# Nanobody mutants at the interface with UPF0102 protein IAB91_04435

The target was UPF0102 protein IAB91_04435 from Bacteroidales.

Target sequence: MDGKAKKKTGKEGEDEACRFLIDKGHTILERNWRSGHLEIDIISMDMDGIHFVEVKTRRPPMQGNPEESVTAGKQRRIAAAAARYLATRQGRAIGDMECMFDIISIIITGDGDKTVRYYPAAYYPVFV

Starting nanobody sequence, numbered sequentially rather than by an antibody scheme: EVQVVESGGGLVQPGGSLRLSCAASGFTSDVIGLAIGWYRQAPGNQHERVAIIDDKGRTNYPDSVKGRFTISRDNAKNTGYLQMNSLKSEDTAVYYCAAFPSSLGGSVYWGQGTQVTVSS

Predicted complex (target, then binder):
């Protein structure tokens, strides 16, 4: 499996995650949002609040389970990115809602079938 | 071209009512659904969420307006409405409509704002 296949797999996973979230009643606010070196895969909103979503995608044969938790270091980076997003004009306007940090795990088979697992509010990073 | 246009603002006495309208148009065919939100900003303050309604009719309100304000929508017209009852002087603000299309690319579109003034 080469770098182009891994990149295509990541994009397929993010597209599927967005479709899943939309079906669950989310509005997609941003994809691949960046501020400097900080990155958030998906920012979405539903009736419960704002979701900062990490997408983990694998294509068999797998070397790890995509449902694995986000590392503490990655959680800190996502929390920093979320704080920067909330400080933007749009983020300040809508950011008075609860903020949640979610994980979506996707397995894409060779025939394009997808298994999606959603872990809403999967972790609670410390902003301070 | 995407357009979001508010209407229905004005001057009203405390205890009175107003109904705001938000017309959203110009979306491409890749927009699958639309959520509509109302936000407000008084001078010197940040935007405050007032109400959100999704394409399935689910709603969310902050405590400051719950029970007094009702958001609704006409899906056939991509139009949202905010019924504001029992208005108070602290409700005085510019009210903005936001349209949240359910596209894979993400976007938020804001209207120009409509002034609501509650004055005794």
């Amino acid at each position: 499996m080469d770098g182009k296949a891994k990149k295509k797999t990541g994009k397929e996973g993010e597209d599927e995650a967005c479709r899943f979230l939309i079906d669950k009643g989310h509005t997609i606010l941003e994809r691949n949002w960046r501020s400097g070196h900080l990155e958030i895969d998906i920012i979405s909103m539903d009736m419960d609040g704002i979701h900062f979503v990490e997408v983990k995608t694998r294509r068999p044969p797998m070397q790890g389970n995509p449902e694995e938790s986000v590392t503490a270091g990655k959680q800190r980076r996502i929390a920093a990115a979320a704080a920067r997003y909330l400080a933007t004009r749009q983020g300040r306007a809508i950011g008075d809602m609860e903020c949640m940090f979610d994980i979506i795990s996707i397995i894409i088979t060779g025939d394009g079938d997808k298994t999606v697992r959603y872990y809403p509010a999967a972790y609670y990073p410390v902003f301070v | 071209e995407v357009q979001v246009v508010e209407s229905g603002g004005g001057l009203v006495q405390p205890g009175g009512s107003l109904r705001l309208s938000c017309a959203a148009s110009g979306f491409t065919s890749d927009v699958i659904g639309l959520a509509i939100g109302w936000y407000r900003q008084a001078p010197g303050n940040q935007h405050e969420r007032v109400a959100i309604i999704d394409d399935k009719g689910r709603t969310n309100y902050p405590d400051s307006v719950k029970g007094r304000f009702t958001i609704s929508r006409d899906n056939a017209k991509n139009t949202g409405y905010l019924q504001m009852n029992s208005l108070k002087s602290e409700d005085t603000a510019v009210y903005y409509c936001a349209a949240f299309p359910s596209s894979l690319g993400g976007s938020v579109y804001w209207g120009q704002g409509t002034q609501v003034t509650v004055s005794s």

All structures and binding changes were computational predictions, and none was confirmed by measurement.

## The CDR3 loop

Predicted binding was impaired in the Ser107His mutant. In the starting binder, this CDR3 serine grazed the target's strand residues Ile28 and Leu29, whereas the mutant could not be placed reliably on the target. A histidine ring may have been too bulky so close to the strand. The starting design remained the current lead.

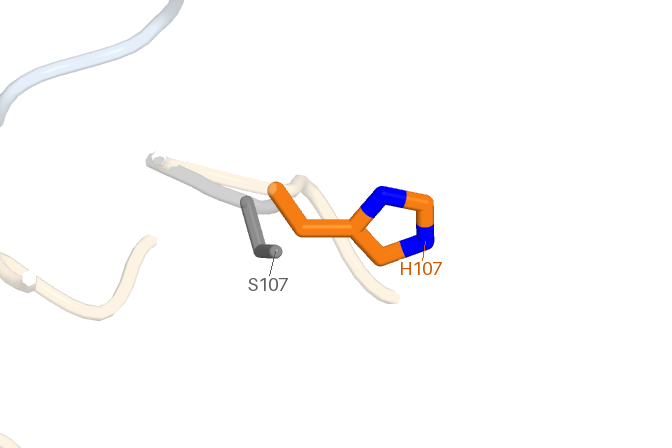
Ser107His is shown with the old side chain gray and the new one orange; target residues, blue in close-ups, are too distant to appear here. Each close-up shows one of several predicted models, with close polar atoms joined by dashes; only those that persist from model to model count as bonds in the text.

Against the current lead, the CDR3 mutant Leu104Pro lost on predicted affinity. Leucine had rested against target Cys18 and Arg19, with a backbone hydrogen bond to target Arg31. Proline gave no dependable binding geometry and was dropped. Its ring restricts the backbone and removes the amide hydrogen, which may have distorted the loop.

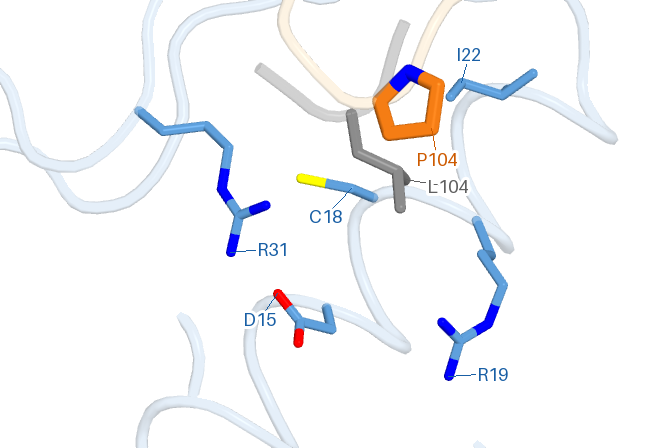
Leu104Pro is shown with target Asp15, Cys18, Arg19, Ile22 and Arg31.

## CDR1 and CDR2 at the target's methionines

With Ala35Met in CDR1, the modelled complex seemed far more tightly bound. Alanine had only brushed target Thr27, but methionine reached target Met45, and binder Asp54 gained contact with target Met47. The longer, flexible side chain probably filled space against this nonpolar surface. The mutant became the current lead.

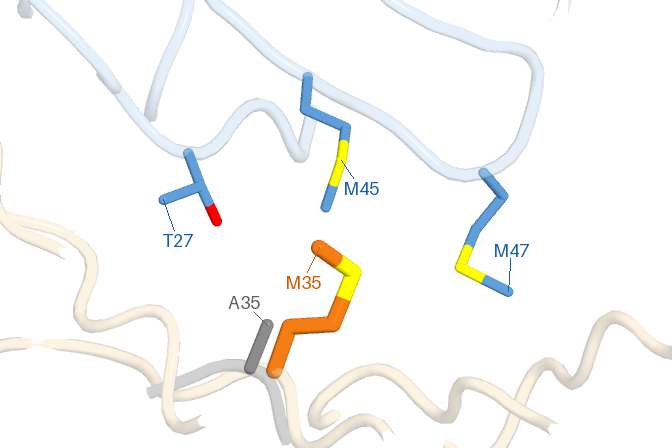
Ala35Met is shown with target Thr27, Met45 and Met47.

The predicted outcome for Arg58Trp in CDR2 was a large loss of binding. Arginine had lain against target Met47, which tryptophan scarcely reached. Binder Ile52 also lost contact with target Met97, and binder Leu104 lost its backbone hydrogen bond to target Arg31. The rigid indole may have fitted less well than the flexible arginine stem and shifted the binder, so Arg58 was kept.

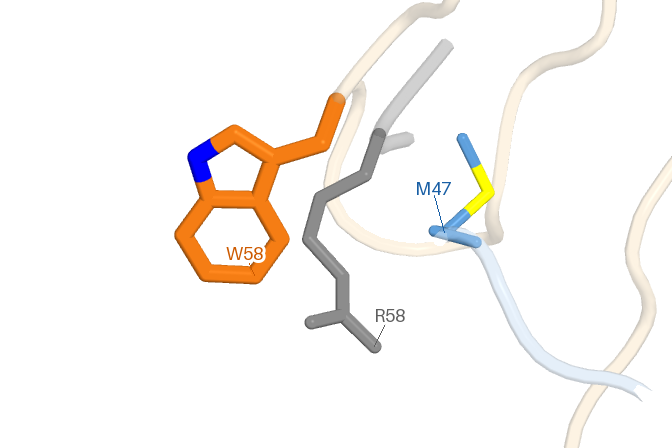
Arg58Trp is shown beside target Met47.

The binder with Met35Arg was expected to bind far less avidly than the current lead. Methionine had packed against target Met45, while arginine left the binder's placement uncertain. Both side chains are long, so length alone appeared insufficient, and a charged tip probably suited this nonpolar patch poorly.

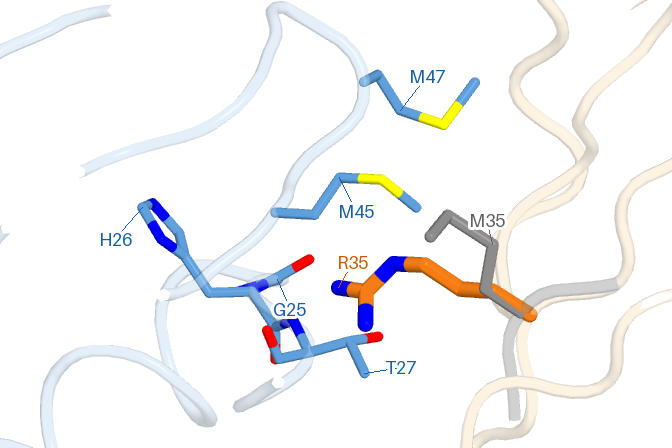
Met35Arg is overlaid on the earlier design's pose, with target Gly25, His26, Thr27, Met45 and Met47.

The Met35Glu mutant showed greatly reduced predicted binding. In place of the methionine contact with target Met45, there was again no well-defined complex. Since both charges fared badly, the cost of stripping water from a charged group was a likelier cause than its sign. Met35 was retained.

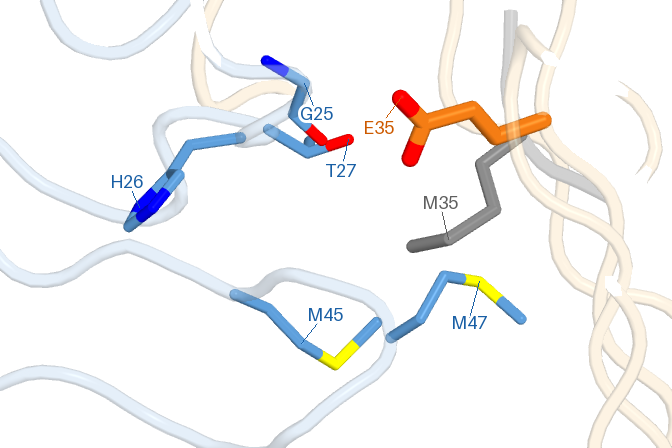
Met35Glu is overlaid on the earlier design's pose, with target Gly25, His26, Thr27, Met45 and Met47.

## CDR3 and CDR2 around the target's loops

Predicted binding was improved in the CDR3 mutant Gly105Ser, which became the current lead. Neither residue touched the target consistently, but contacts changed elsewhere. Hydrogen bonds formed from the binder's Pro101 backbone to target Thr27 and from binder Ser102 to the backbone of target His26, and binder Met35 reached target Asp46. Meanwhile, binder Phe100 left target Leu29, and binder Leu104 gave up its backbone bond to target Arg31. Serine is less flexible than glycine and may have acted indirectly, by favoring another loop shape.

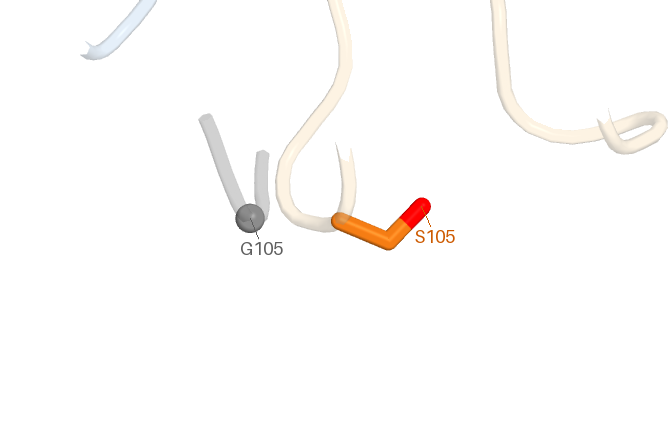
Gly105Ser is shown with the old binder laid onto the new pose and no target residue near enough to draw.

Against the current lead, the CDR2 mutant Lys56Asp roughly tied on predicted affinity and was not adopted. Neither side chain made lasting contact with the target, which probably explains why even a charge reversal was tolerated.

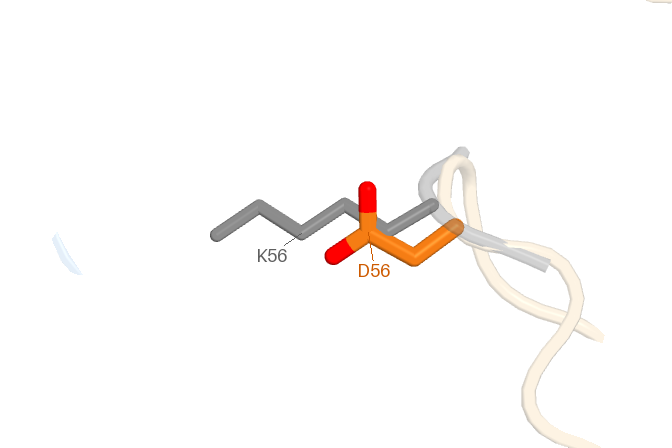
Lys56Asp is shown with no target residue near enough to draw.

With Thr59Ser in CDR2, the modelled complex seemed about as tightly bound as before. Both residues only skimmed target Met47, so the threonine methyl group apparently contributed little. Thr59 stayed in place.

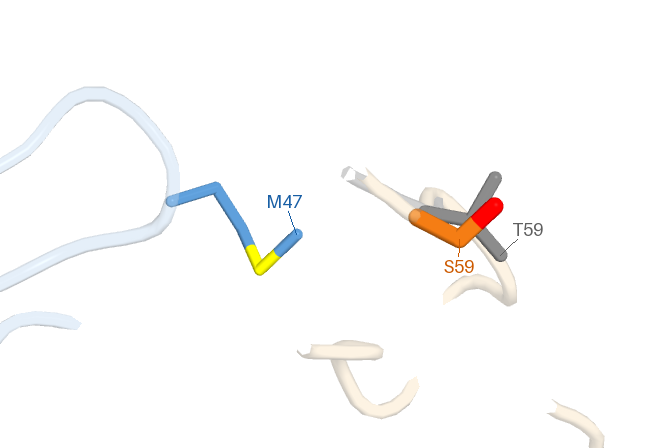
Thr59Ser is shown beside target Met47.

The predicted binding outcome for Asn60Val in CDR2 was essentially neutral. Asparagine had hydrogen-bonded to the backbone of target Met47. Valine made nonpolar contact with that residue instead, while binder Ile52 lost contact with target Met97. The new packing may have offset these losses, and the mutation was not carried forward.

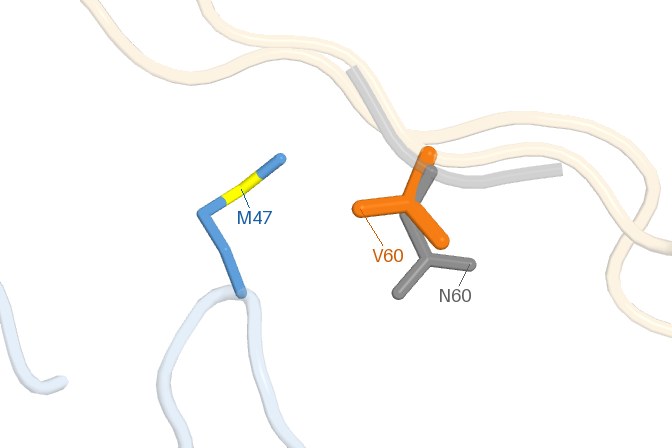
Asn60Val is shown beside target Met47.

## CDR3 and CDR1 along the target's helices and strands

The binder with Leu104Tyr was expected to bind about as avidly as the current lead. By this stage, the CDR3 leucine lay against Cys18 and Ile22 on a target helix. Tyrosine met target Arg19 and Ile22, and binder Ser102 gained contact with target Gly25. The ring appeared to exchange one helix contact for a comparable one, and leucine was kept.

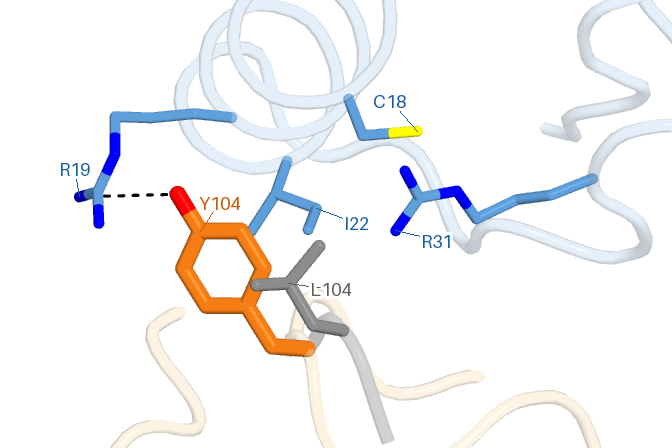
Leu104Tyr is shown with target Cys18, Arg19, Ile22 and Arg31.

The Met35Gly mutant showed sharply reduced predicted binding and was discarded. The CDR1 methionine had spanned target Met45, Asp46 and Met47, and with glycine no reliable arrangement emerged. Because glycine adds neither charge nor bulk, the result suggested that the packing itself mattered, although greater backbone freedom may have contributed.

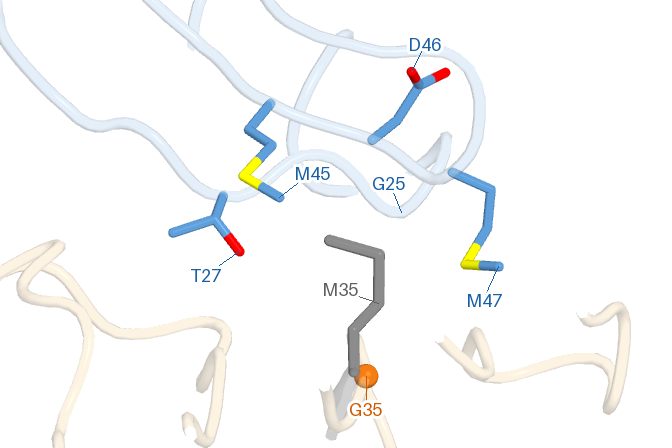
Met35Gly is overlaid on the earlier design's pose, with target Gly25, Thr27, Met45, Asp46 and Met47.

Predicted binding was impaired in the CDR3 mutant Pro101Arg. The proline backbone had hydrogen-bonded to target Thr27, which arginine only grazed. Binder Phe100 lost its own backbone bond to that threonine and returned to target Leu29, while binder Leu104 left target Ile22 and regained its bond to target Arg31. This partly reversed the rearrangement seen with Gly105Ser, suggesting that proline helped hold the loop against the strand. Pro101 was retained.

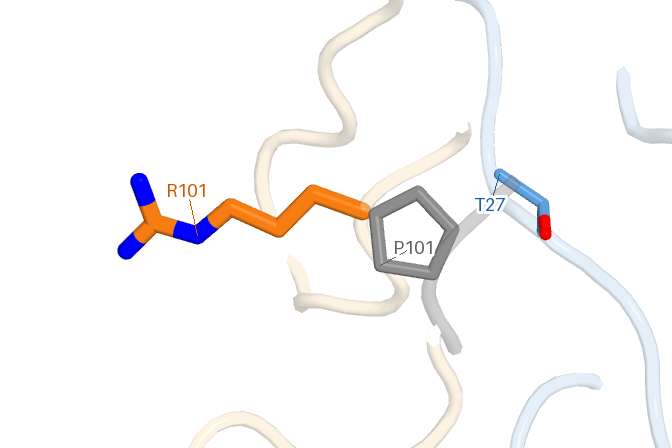
Pro101Arg is shown beside target Thr27.

Against the current lead, Leu104Glu came out about level on predicted affinity and was not adopted. Glutamate kept leucine's contact with target Ile22 but not with target Cys18. Tolerance of both tyrosine and glutamate suggested a partly exposed position, and fitted a backbone explanation for the proline result, although that mutation was made in an earlier design.

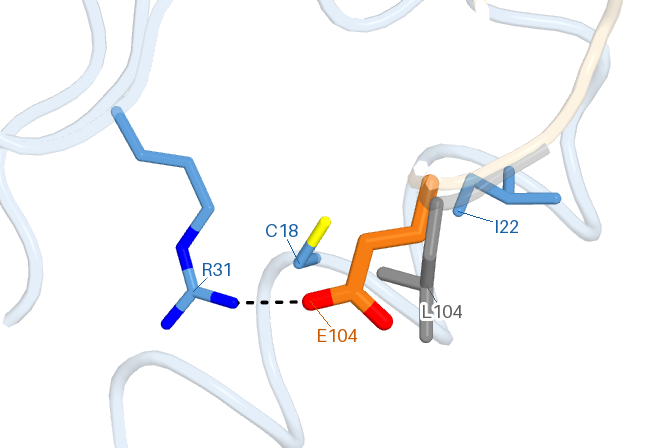
Leu104Glu is shown with target Cys18, Ile22 and Arg31.

With Val108Tyr in CDR3, the modelled complex seemed more loosely bound. Tyrosine preserved valine's contact with target Gln90 and added target Leu29, but binder Ile32 and Ile52 parted from target Ile22 and Met97, respectively. Binder Phe100 again traded its backbone bond to target Thr27 for contact with target Leu29, and the bond from binder Leu104 to target Arg31 returned. The larger ring probably gained local contact at the expense of the overall fit, so valine stayed.

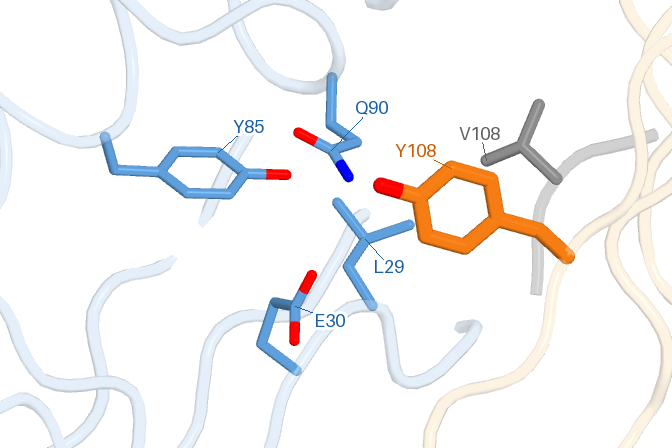
Val108Tyr is shown with target Leu29, Glu30, Tyr85 and Gln90.

The predicted binding outcome for Ser107Gly in CDR3 was a gain, and the mutation was carried forward. Serine had made only glancing contact with target Thr27 and Ile28, whereas glycine formed a backbone-to-backbone hydrogen bond with Ile28. Removing the side chain probably let the loop approach the strand more closely, consistent with the poorer result for histidine.

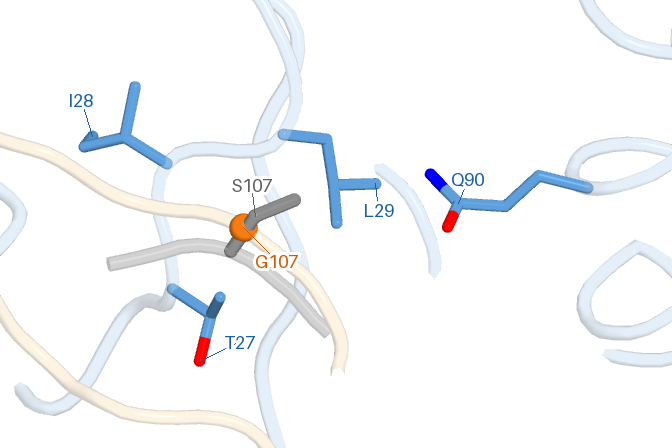
Ser107Gly is shown with target Thr27, Ile28, Leu29 and Gln90.

## The interface as a whole

The best design in the series carried Ala35Met + Gly105Ser + Ser107Gly. It was predicted to bind far better than the starting nanobody, and its interface was modelled with confidence.

Final sequence: EVQVVESGGGLVQPGGSLRLSCAASGFTSDVIGLMIGWYRQAPGNQHERVAIIDDKGRTNYPDSVKGRFTISRDNAKNTGYLQMNSLKSEDTAVYYCAAFPSSLSGGVYWGQGTQVTVSS

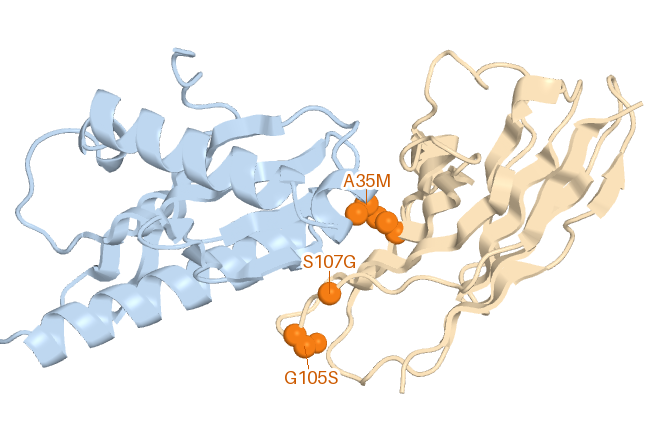
The final complex is shown with the target pale blue, the binder pale orange and the side chains that differ from the start as orange spheres.

The predictions favored a binder that covered the target's methionines with nonpolar surface. Binder position 35 did best with a long, uncharged side chain, with methionine far ahead of alanine, glycine, arginine and glutamate. Binder Arg49, Ile52, Asp54 and Asn60 completed the contacts around target Met47 and Met97, and arginine was strongly preferred to tryptophan at binder position 58. The binder's framework residues Tyr39, His47 and Trp110 covered target Ala93 and Ile94, but were not varied.

The predictions also favored a CDR3 whose backbone hydrogen-bonded to the target strand at Thr27 and Ile28. Proline at binder position 101, serine at 105, glycine at 107 and the compact valine at 108 appeared to support that shape, while the bulkier replacements tried at 101, 107 and 108 were changes to avoid. Binder position 104 accepted aliphatic, aromatic and acidic side chains but not proline, and the mutations at 56, 59 and 60 made little difference.